The binder covered a patch of a Bacillaceae leucine carboxyl methyltransferase where several short helical stretches and loops, including the chain's N-terminal segment, came together. Acidic side chains were plentiful there, interspersed with leucines, isoleucines and aromatic rings. The binder itself was a 76-residue miniprotein that met this surface with two helices.

Target sequence: MIKKEDLNLTMLGIPYVKSKHLNDMQSEKIIREIEYANEFQESCDELYDGFYTRNVISRHHYLTNQINKHSNSFEQLLILSVGLDTKPDTLFSLKNKKCFGLDIAANDIKNIYSYSKTKTKTKILQCDLEKDINSTILEELEQEGMIHSKPTYIIWEGGTFFISKSNVYKALQYFCSHINIVGCSVDFMNKEVFSPPRHKKANEHLQLMEKIGAPWKSFFSEDELVKMYEELGFTNIDITLHGEYEKKSLGTIKLDNDIMYMTTAVKFSS

Starting binder: GEEELKALAKELDELWEEFKATMAKYRAAKALLKELEAQGGKHPKLAAEVKQAKKDYTIEMMMIAVQRAKIMLKMN

Folding the sequences together gives this model.
Amino acid sequence: MIKKEDLNLTMLGIPYVKSKHLNDMQSEKIIREIEYANEFQESCDELYDGFYTRNVISRHHYLTNQINKHSNSFEQLLILSVGLDTKPDTLFSLKNKKCFGLDIAANDIKNIYSYSKTKTKTKILQCDLEKDINSTILEELEQEGMIHSKPTYIIWEGGTFFISKSNVYKALQYFCSHINIVGCSVDFMNKEVFSPPRHKKANEHLQLMEKIGAPWKSFFSEDELVKMYEELGFTNIDITLHGEYEKKSLGTIKLDNDIMYMTTAVKFSS
Amino acid sequence: GEEELKALAKELDELWEEFKATMAKYRAAKALLKELEAQGGKHPKLAAEVKQAKKDYTIEMMMIAVQRAKIMLKMN
Repeated sequence: MIKKEDLNLTMLGIPYVKSKHLNDMQSEKIIREIEYANEFQESCDELYDGFYTRNVISRHHYLTNQINKHSNSFEQLLILSVGLDTKPDTLFSLKNKKCFGLDIAANDIKNIYSYSKTKTKTKILQCDLEKDINSTILEELEQEGMIHSKPTYIIWEGGTFFISKSNVYKALQYFCSHINIVGCSVDFMNKEVFSPPRHKKANEHLQLMEKIGAPWKSFFSEDELVKMYEELGFTNIDITLHGEYEKKSLGTIKLDNDIMYMTTAVKFSS
Repeated sequence: GEEELKALAKELDELWEEFKATMAKYRAAKALLKELEAQGGKHPKLAAEVKQAKKDYTIEMMMIAVQRAKIMLKMN
């Protein structure tokens, strides 16, 4: 019997926002069964002055649009740092796609699905993206039904900044070398804001993450992202700041939002 | 090893007990504030306690997640 004390409550933030703001029925099922979800949402909004909620909404909109735009180019979705991502269970464009998720906290994810009595089509595998990506994870993906030669799209949402720059590159490079990766969408923390911290809130956030033992380890400039994607063989590269996307696509901007890049890169001319 | 995993698990249990205590404090203070506000007046000291407890349990939830990640890394 999985107890509420066995749950990773910090994984509830994204599905809570999706349930409350995006009419995500899968996220609603997950949240409905778990005590403290209400309190966690309230405190995340207070702690981050609304940035957390705004970022989850705008990033979801961006990623959904990119997945839909490129959905005819891939048969498989590989989600790095998958958490409780519900896109495989909710997006029509993914209905007939095989979906796989890698996460260091795969057991926590499985416990949350079990406790909430919620099923996901995503095949979730344990993987530490910082240590070593090797033939073992490729074999495990194959055992779950991945065909490495079939066109595959990568999503990496909210996970890169916990991993060093070199290991972010190594992970993407490994998958691009061994799986037919046709495109990816990934978010990154902006080097110009955090390295060194440009303002008081950026510094406070870095100090908080250090204090709780989950420091942010990687920050990229736009030029570094372009160079990385070109070295990985991508030919069409889209890089946008979170705040610029939010303003352009959702008609609102309430944050000074140069904190994060949202990026998409594909290997074919569109 | 095994003894390190037991120590990490004990720390996780202690973090959970701290979180439950902070949540109980938060819920009690919030309920009291709501009752007093219905009777009229402003209660800035109690309101500050509610706000601080909200921040505290959030940090404690994050620390629980980090401790769980440490345990998972040691198991692999």

All structures and binding effects here were a model's predictions, presumably reasonable guesses, and none was measured. Each round made one substitution in the current lead, which at first was the starting binder.

Round 1 tried L73K, near the end of the binder's second helix, where leucine had rested against the target's Ile104. The model suggested that this did not affect recognition of the target. The lysine left Ile104 and formed a salt bridge with the target's Asp128, so a charge pair may have compensated for the lost hydrophobic contact. The current lead stayed unchanged.

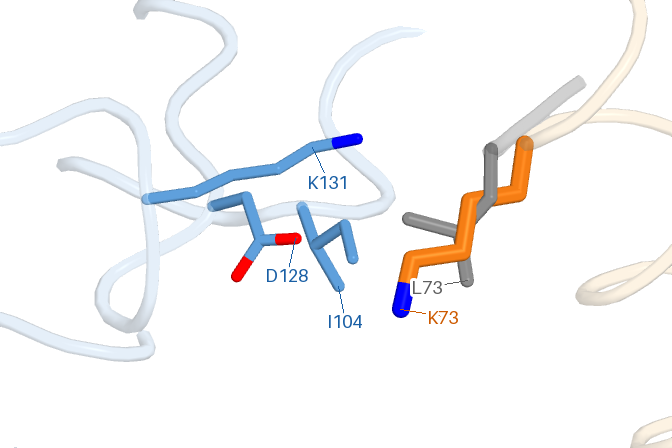
L73K near the target's Ile104, Asp128 and Lys131, with the old side chain in gray, the new one in orange and target residues in blue. Throughout, dashed lines are the polar contacts of just the one model drawn; the text goes by what most predictions agree on, which may be fewer bonds.

Round 2 made Y57F in the second helix. The tyrosine had lain against the target's Glu39 and Ser43 and hydrogen-bonded to the Glu39 backbone. Relative to the current lead, the variant was predicted to bind about the same, and it was not kept. Phenylalanine retained the packing without the hydrogen bond, which suggested that the hydroxyl was dispensable.

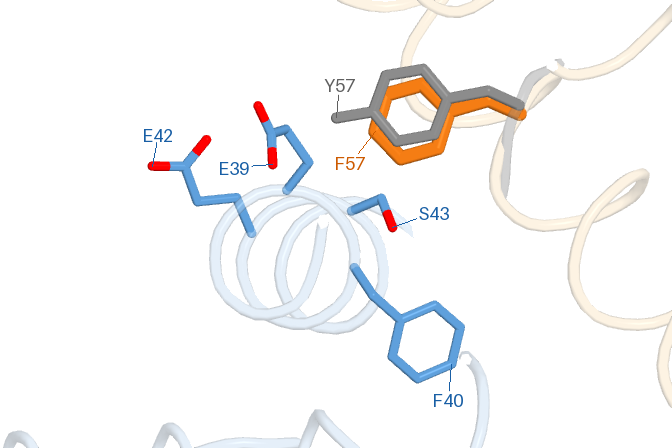
Y57F with the target's Glu39, Phe40, Glu42 and Ser43.

Round 3 reversed a charge with K55E, at a second-helix lysine that had only grazed the target's Glu46. The binder was expected to grip about as tightly as the current lead, which stayed in place. The glutamate made no lasting contact, probably sitting too far from the acidic surface for repulsion to matter much.

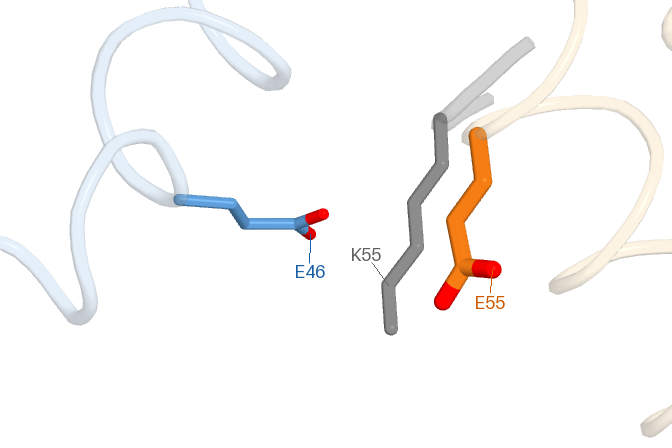
K55E beside the target's Glu46.

Round 4 introduced R68P in the second helix. The arginine had leaned on the target's Asp6, hydrogen-bonded to its backbone and formed a salt bridge with the target's Asp108. Per the model, binding moved downward, and the substitution was dropped. The complex could not be placed with confidence, so any explanation was tentative. Proline lacks the amide hydrogen a helix needs and cannot replace arginine's polar contacts, and either shortcoming could have been responsible.

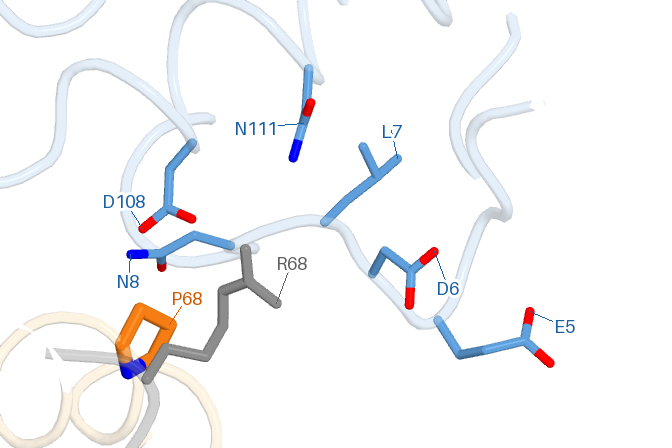
R68P with the target's Glu5, Asp6, Leu7, Asn8, Asp108 and Asn111.

Round 5 returned to the binder's Leu73, the partner of the target's Ile104, with L73S. The predicted interaction was preserved as in the current lead, and leucine stayed. Serine only brushed the target's Asp128 and Lys131, while the binder's Asn76 picked up the target's Gln126. With both lysine and serine tolerated, the Ile104 contact seemed to contribute little.

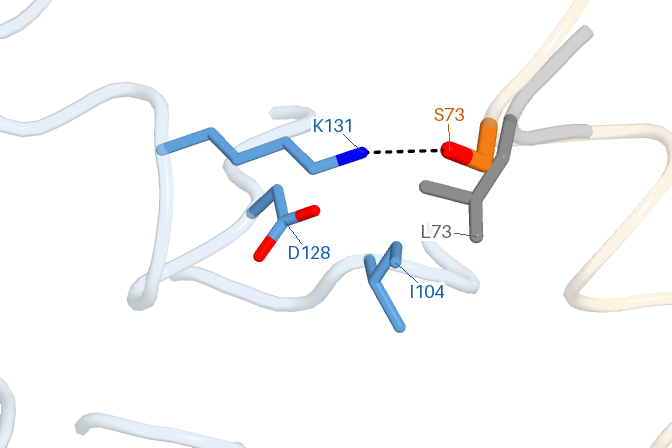
L73S with the target's Ile104, Asp128 and Lys131.

Round 6 tested A21E in the first helix, where alanine had made no persistent contact with the target. Incorporating it was not predicted to alter affinity, and it was set aside. The glutamate did not engage the target either, as would be expected of a position away from the interface.

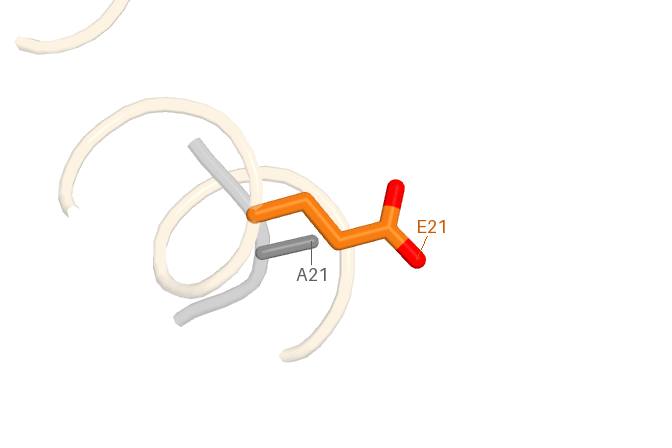
A21E, with no target residue close enough to be drawn.

Round 7 made M61L, at a second-helix methionine nestled against the target's Leu9 and Phe40. The model suggested no effect on recognition, so the current lead stood. Leucine kept both partners and also reached the target's Thr10. This nonpolar spot apparently accepted a branched side chain as readily as a flexible one of similar size.

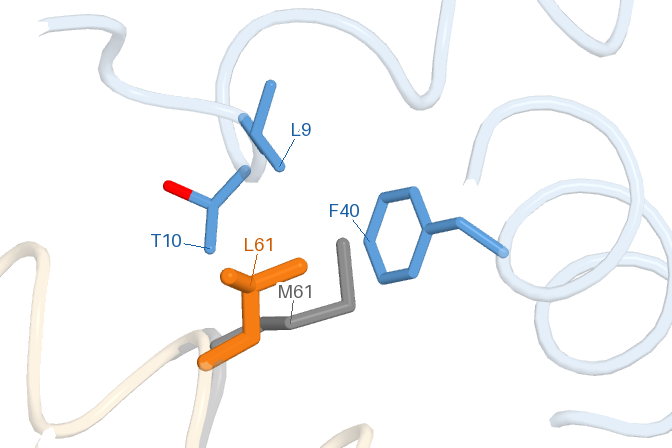
M61L with the target's Leu9, Thr10 and Phe40.

Round 8 changed the binder's C-terminal residue with N76H. The asparagine had made only glancing contact with the target's Gln126. Predicted binding was about the same as for the current lead, and the change was not adopted. Histidine found no stable partner, and there had probably been little to lose at this chain end.

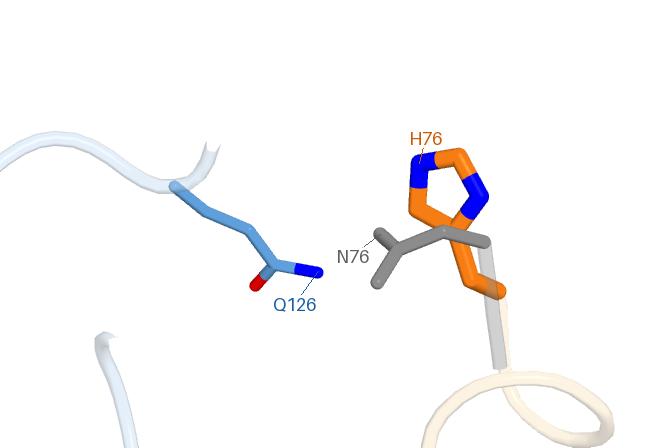
N76H near the target's Gln126.

Round 9 tried M63K in the second helix, where methionine had lain against the target's Ile212. The binder was now expected to grip far more tightly, and this variant became the current lead. Lysine kept the Ile212 contact and added the target's Lys211, and the whole binder shifted on the surface. Its Thr58, Ile59 and Met62 gained contacts with the target's Cys44, Lys211 and Phe40, respectively. The first helix gave up some, including the salt bridge from the binder's Lys20 to the target's Glu5. Since the new lysine formed no salt bridge, the gain plausibly came from this reseating of the second helix, though the contacts did not reveal what caused the shift.

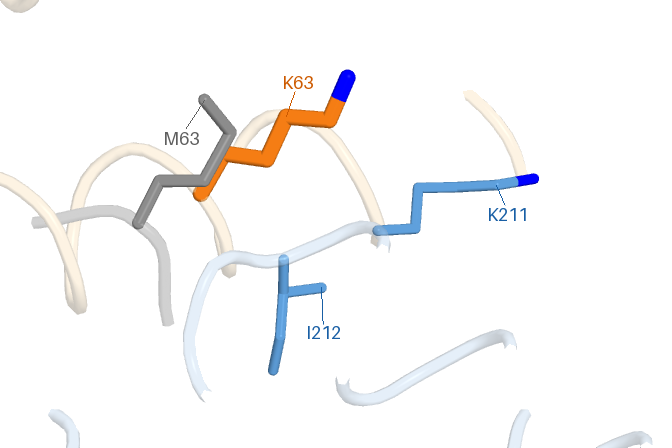
M63K with the target's Lys211 and Ile212.

Round 10 made K54M, at a second-helix lysine that had formed a salt bridge with the target's Glu46. Per the model, binding moved sharply upward, and the design carrying both M63K and K54M became the current lead. Methionine only skimmed Glu46, so its own contacts did not explain the result. Elsewhere, the binder's Trp16 gained the target's Glu5 and Tyr36, and the binder's Phe19 gained the target's Leu9. Exposed salt bridges are often worth little because water competes for both charges, and giving this one up may have let the first helix settle more favorably.

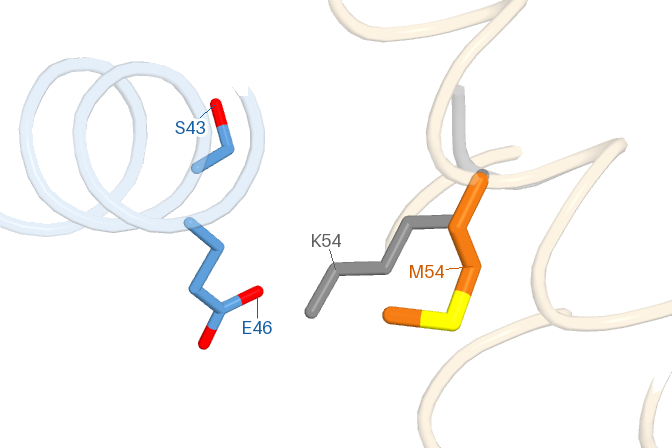
K54M with the target's Ser43 and Glu46.

Round 11 tested R27Q in the first helix. The arginine had stretched along the target's Tyr36 and Glu39, pairing with the latter's charge. The modelled interaction was preserved, and the current lead kept its arginine. Glutamine hardly reached Glu39, but the binder's Lys30 gained a salt bridge to the target's Glu46 and the binder's Trp16 met the target's Leu9. These may have offset the loss, although the binder's Asp13 also came close to the like-charged Asp6 of the target.

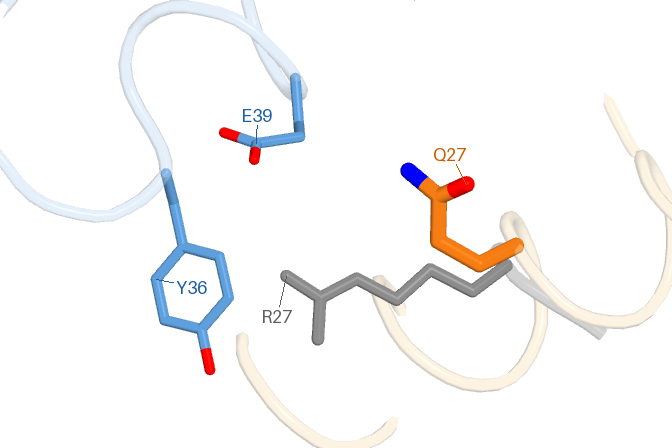
R27Q with the target's Tyr36 and Glu39.

Round 12 made K63R, at the binder lysine lying against the target's Lys211 and Ile212. Incorporating it was not expected to alter affinity, and it was not carried forward. Arginine held on to Ile212 alone, hinting that this residue's contact with Lys211 was optional.

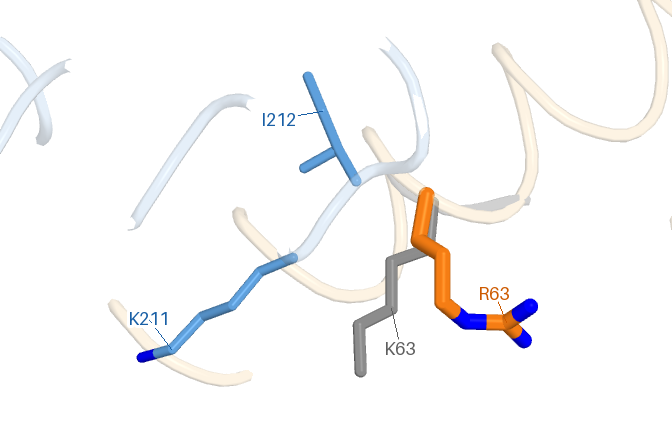
K63R with the target's Lys211 and Ile212.

Round 13 replaced the same neighbor of the target's Lys211 and Ile212 with an aromatic ring, K63F. The model suggested that recognition was unaffected, and lysine stayed. Phenylalanine sat against Ile212, and the binder's Trp16 gained the target's Leu9. A positive charge thus appeared unnecessary at this position.

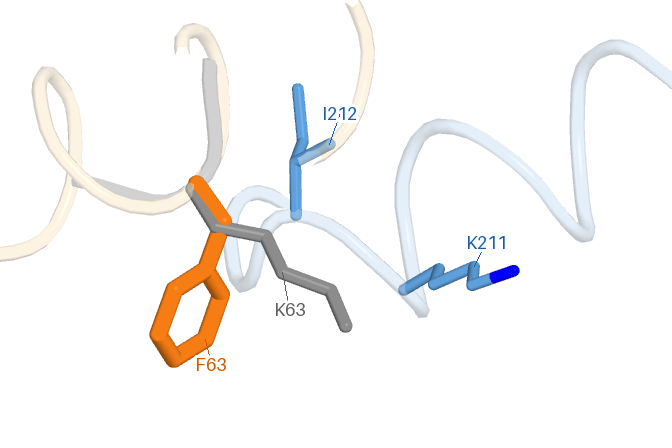
K63F with the target's Lys211 and Ile212.

Round 14 tried K63E, again at the lysine touching the target's Lys211 and Ile212. The variant was predicted to bind about the same as the current lead and did not replace it. Glutamate also rested on Ile212, without a salt bridge to Lys211. Basic, aromatic and acidic residues had now all served here, perhaps because each offered Ile212 some nonpolar surface. Methionine could do that too, so the earlier gain from replacing it remained unexplained by side-chain chemistry alone.

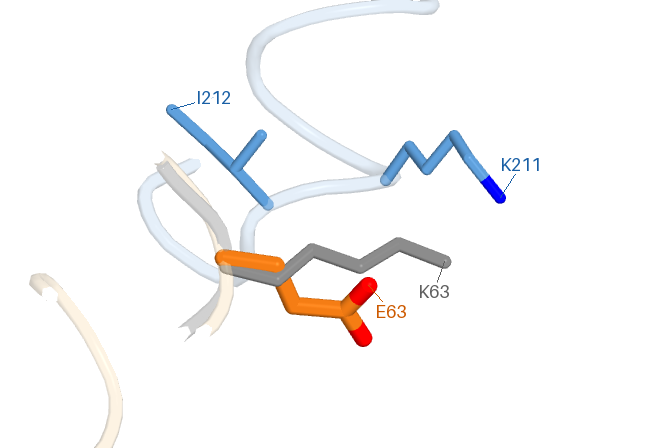
K63E with the target's Lys211 and Ile212.

Round 15 made V66E in the second helix, where valine had fitted against the target's Ile212, Gly213 and Ala214. The expected grip was about as tight as that of the current lead, which was retained. Glutamate kept Ile212 and Ala214 and traded Gly213 for the target's Thr10. Its methylene groups probably supplied the packing while its charge stayed within reach of water.

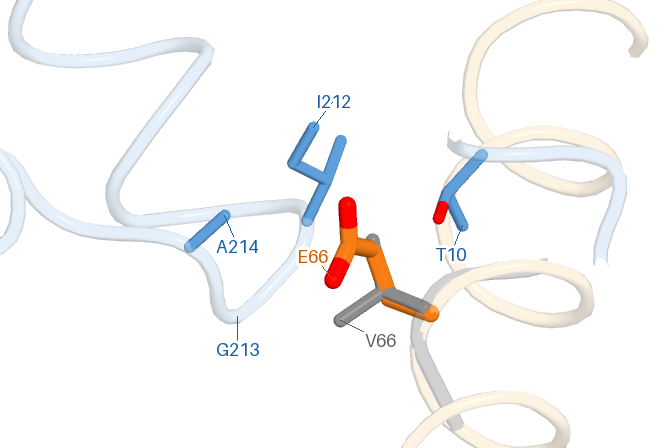
V66E with the target's Thr10, Ile212, Gly213 and Ala214.

Round 16 tested Y26F in the first helix. The tyrosine had leaned on the target's Ser43 and hydrogen-bonded to the target's Glu46. Per the model, binding moved neither up nor down, and tyrosine stayed. Phenylalanine kept the Ser43 contact, so the hydrogen bond seemed to have added little.

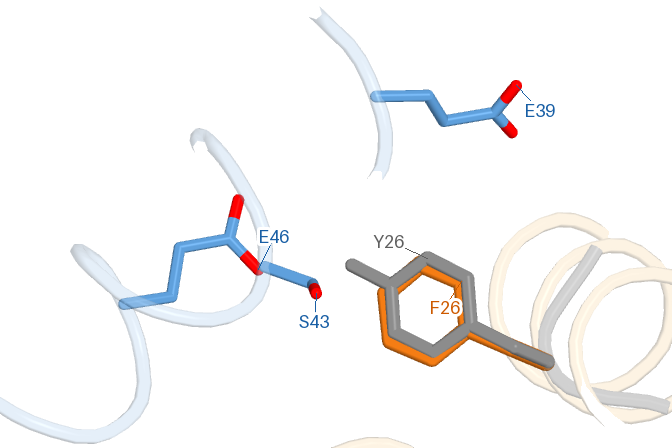
Y26F with the target's Glu39, Ser43 and Glu46.

Round 17 made K30R, at a first-helix lysine that had formed a salt bridge with the target's Glu42. The predicted interaction was preserved, leaving the current lead as it was. Arginine instead lay against the target's Glu39 and paired with it. On such an acidic helix, one glutamate was apparently as good a partner as another.

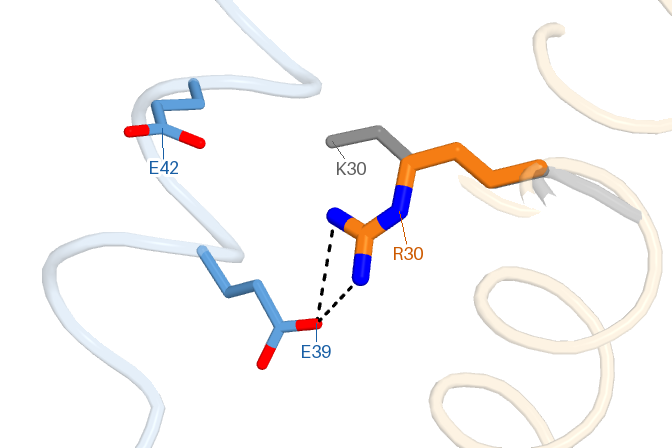
K30R with the target's Glu39 and Glu42.

The best design overall was the one from round 10, carrying M63K and K54M. It had a confidently modelled interface and was predicted to bind far better than the starting binder.

Final binder: GEEELKALAKELDELWEEFKATMAKYRAAKALLKELEAQGGKHPKLAAEVKQAMKDYTIEMMKIAVQRAKIMLKMN

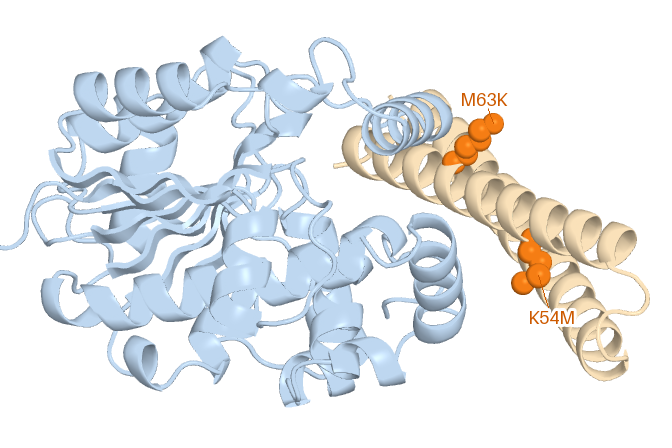
The whole final complex, with the target in pale blue, the binder in pale orange and the side chains that differ from the start as orange spheres.

Taken together, the predictions favored a binder that laid nonpolar side chains across the middle of this acidic surface. On the first helix, Trp16, Phe19 and Met23 collectively covered the target's Leu9, Tyr36 and Phe40. On the second, Thr58, Ile59, Met61, Met62, Ala65 and Val66 covered the target's Phe40, Cys44, Leu47, Leu208 and Ile212, with Thr58 also hydrogen-bonding to the target's Ser43. Most of these binder positions were never varied, so their importance was inferred from the structure. Of those tested, position 61 accepted leucine and position 66 accepted glutamate.

The model preferred methionine to lysine at binder position 54, and lysine to methionine at 63, where arginine, phenylalanine and glutamate did equally well once K54M was present. Basic residues at binder positions 27 and 30 and tyrosine at 26 complemented the target's glutamates, but no single salt bridge or hydrogen bond tested among them appeared essential, and the changes at positions 21, 55, 57, 73 and 76 made little predicted difference. The predictions argued against proline at position 68 in the second helix, and against assuming that an acidic target would reward every added charge pair.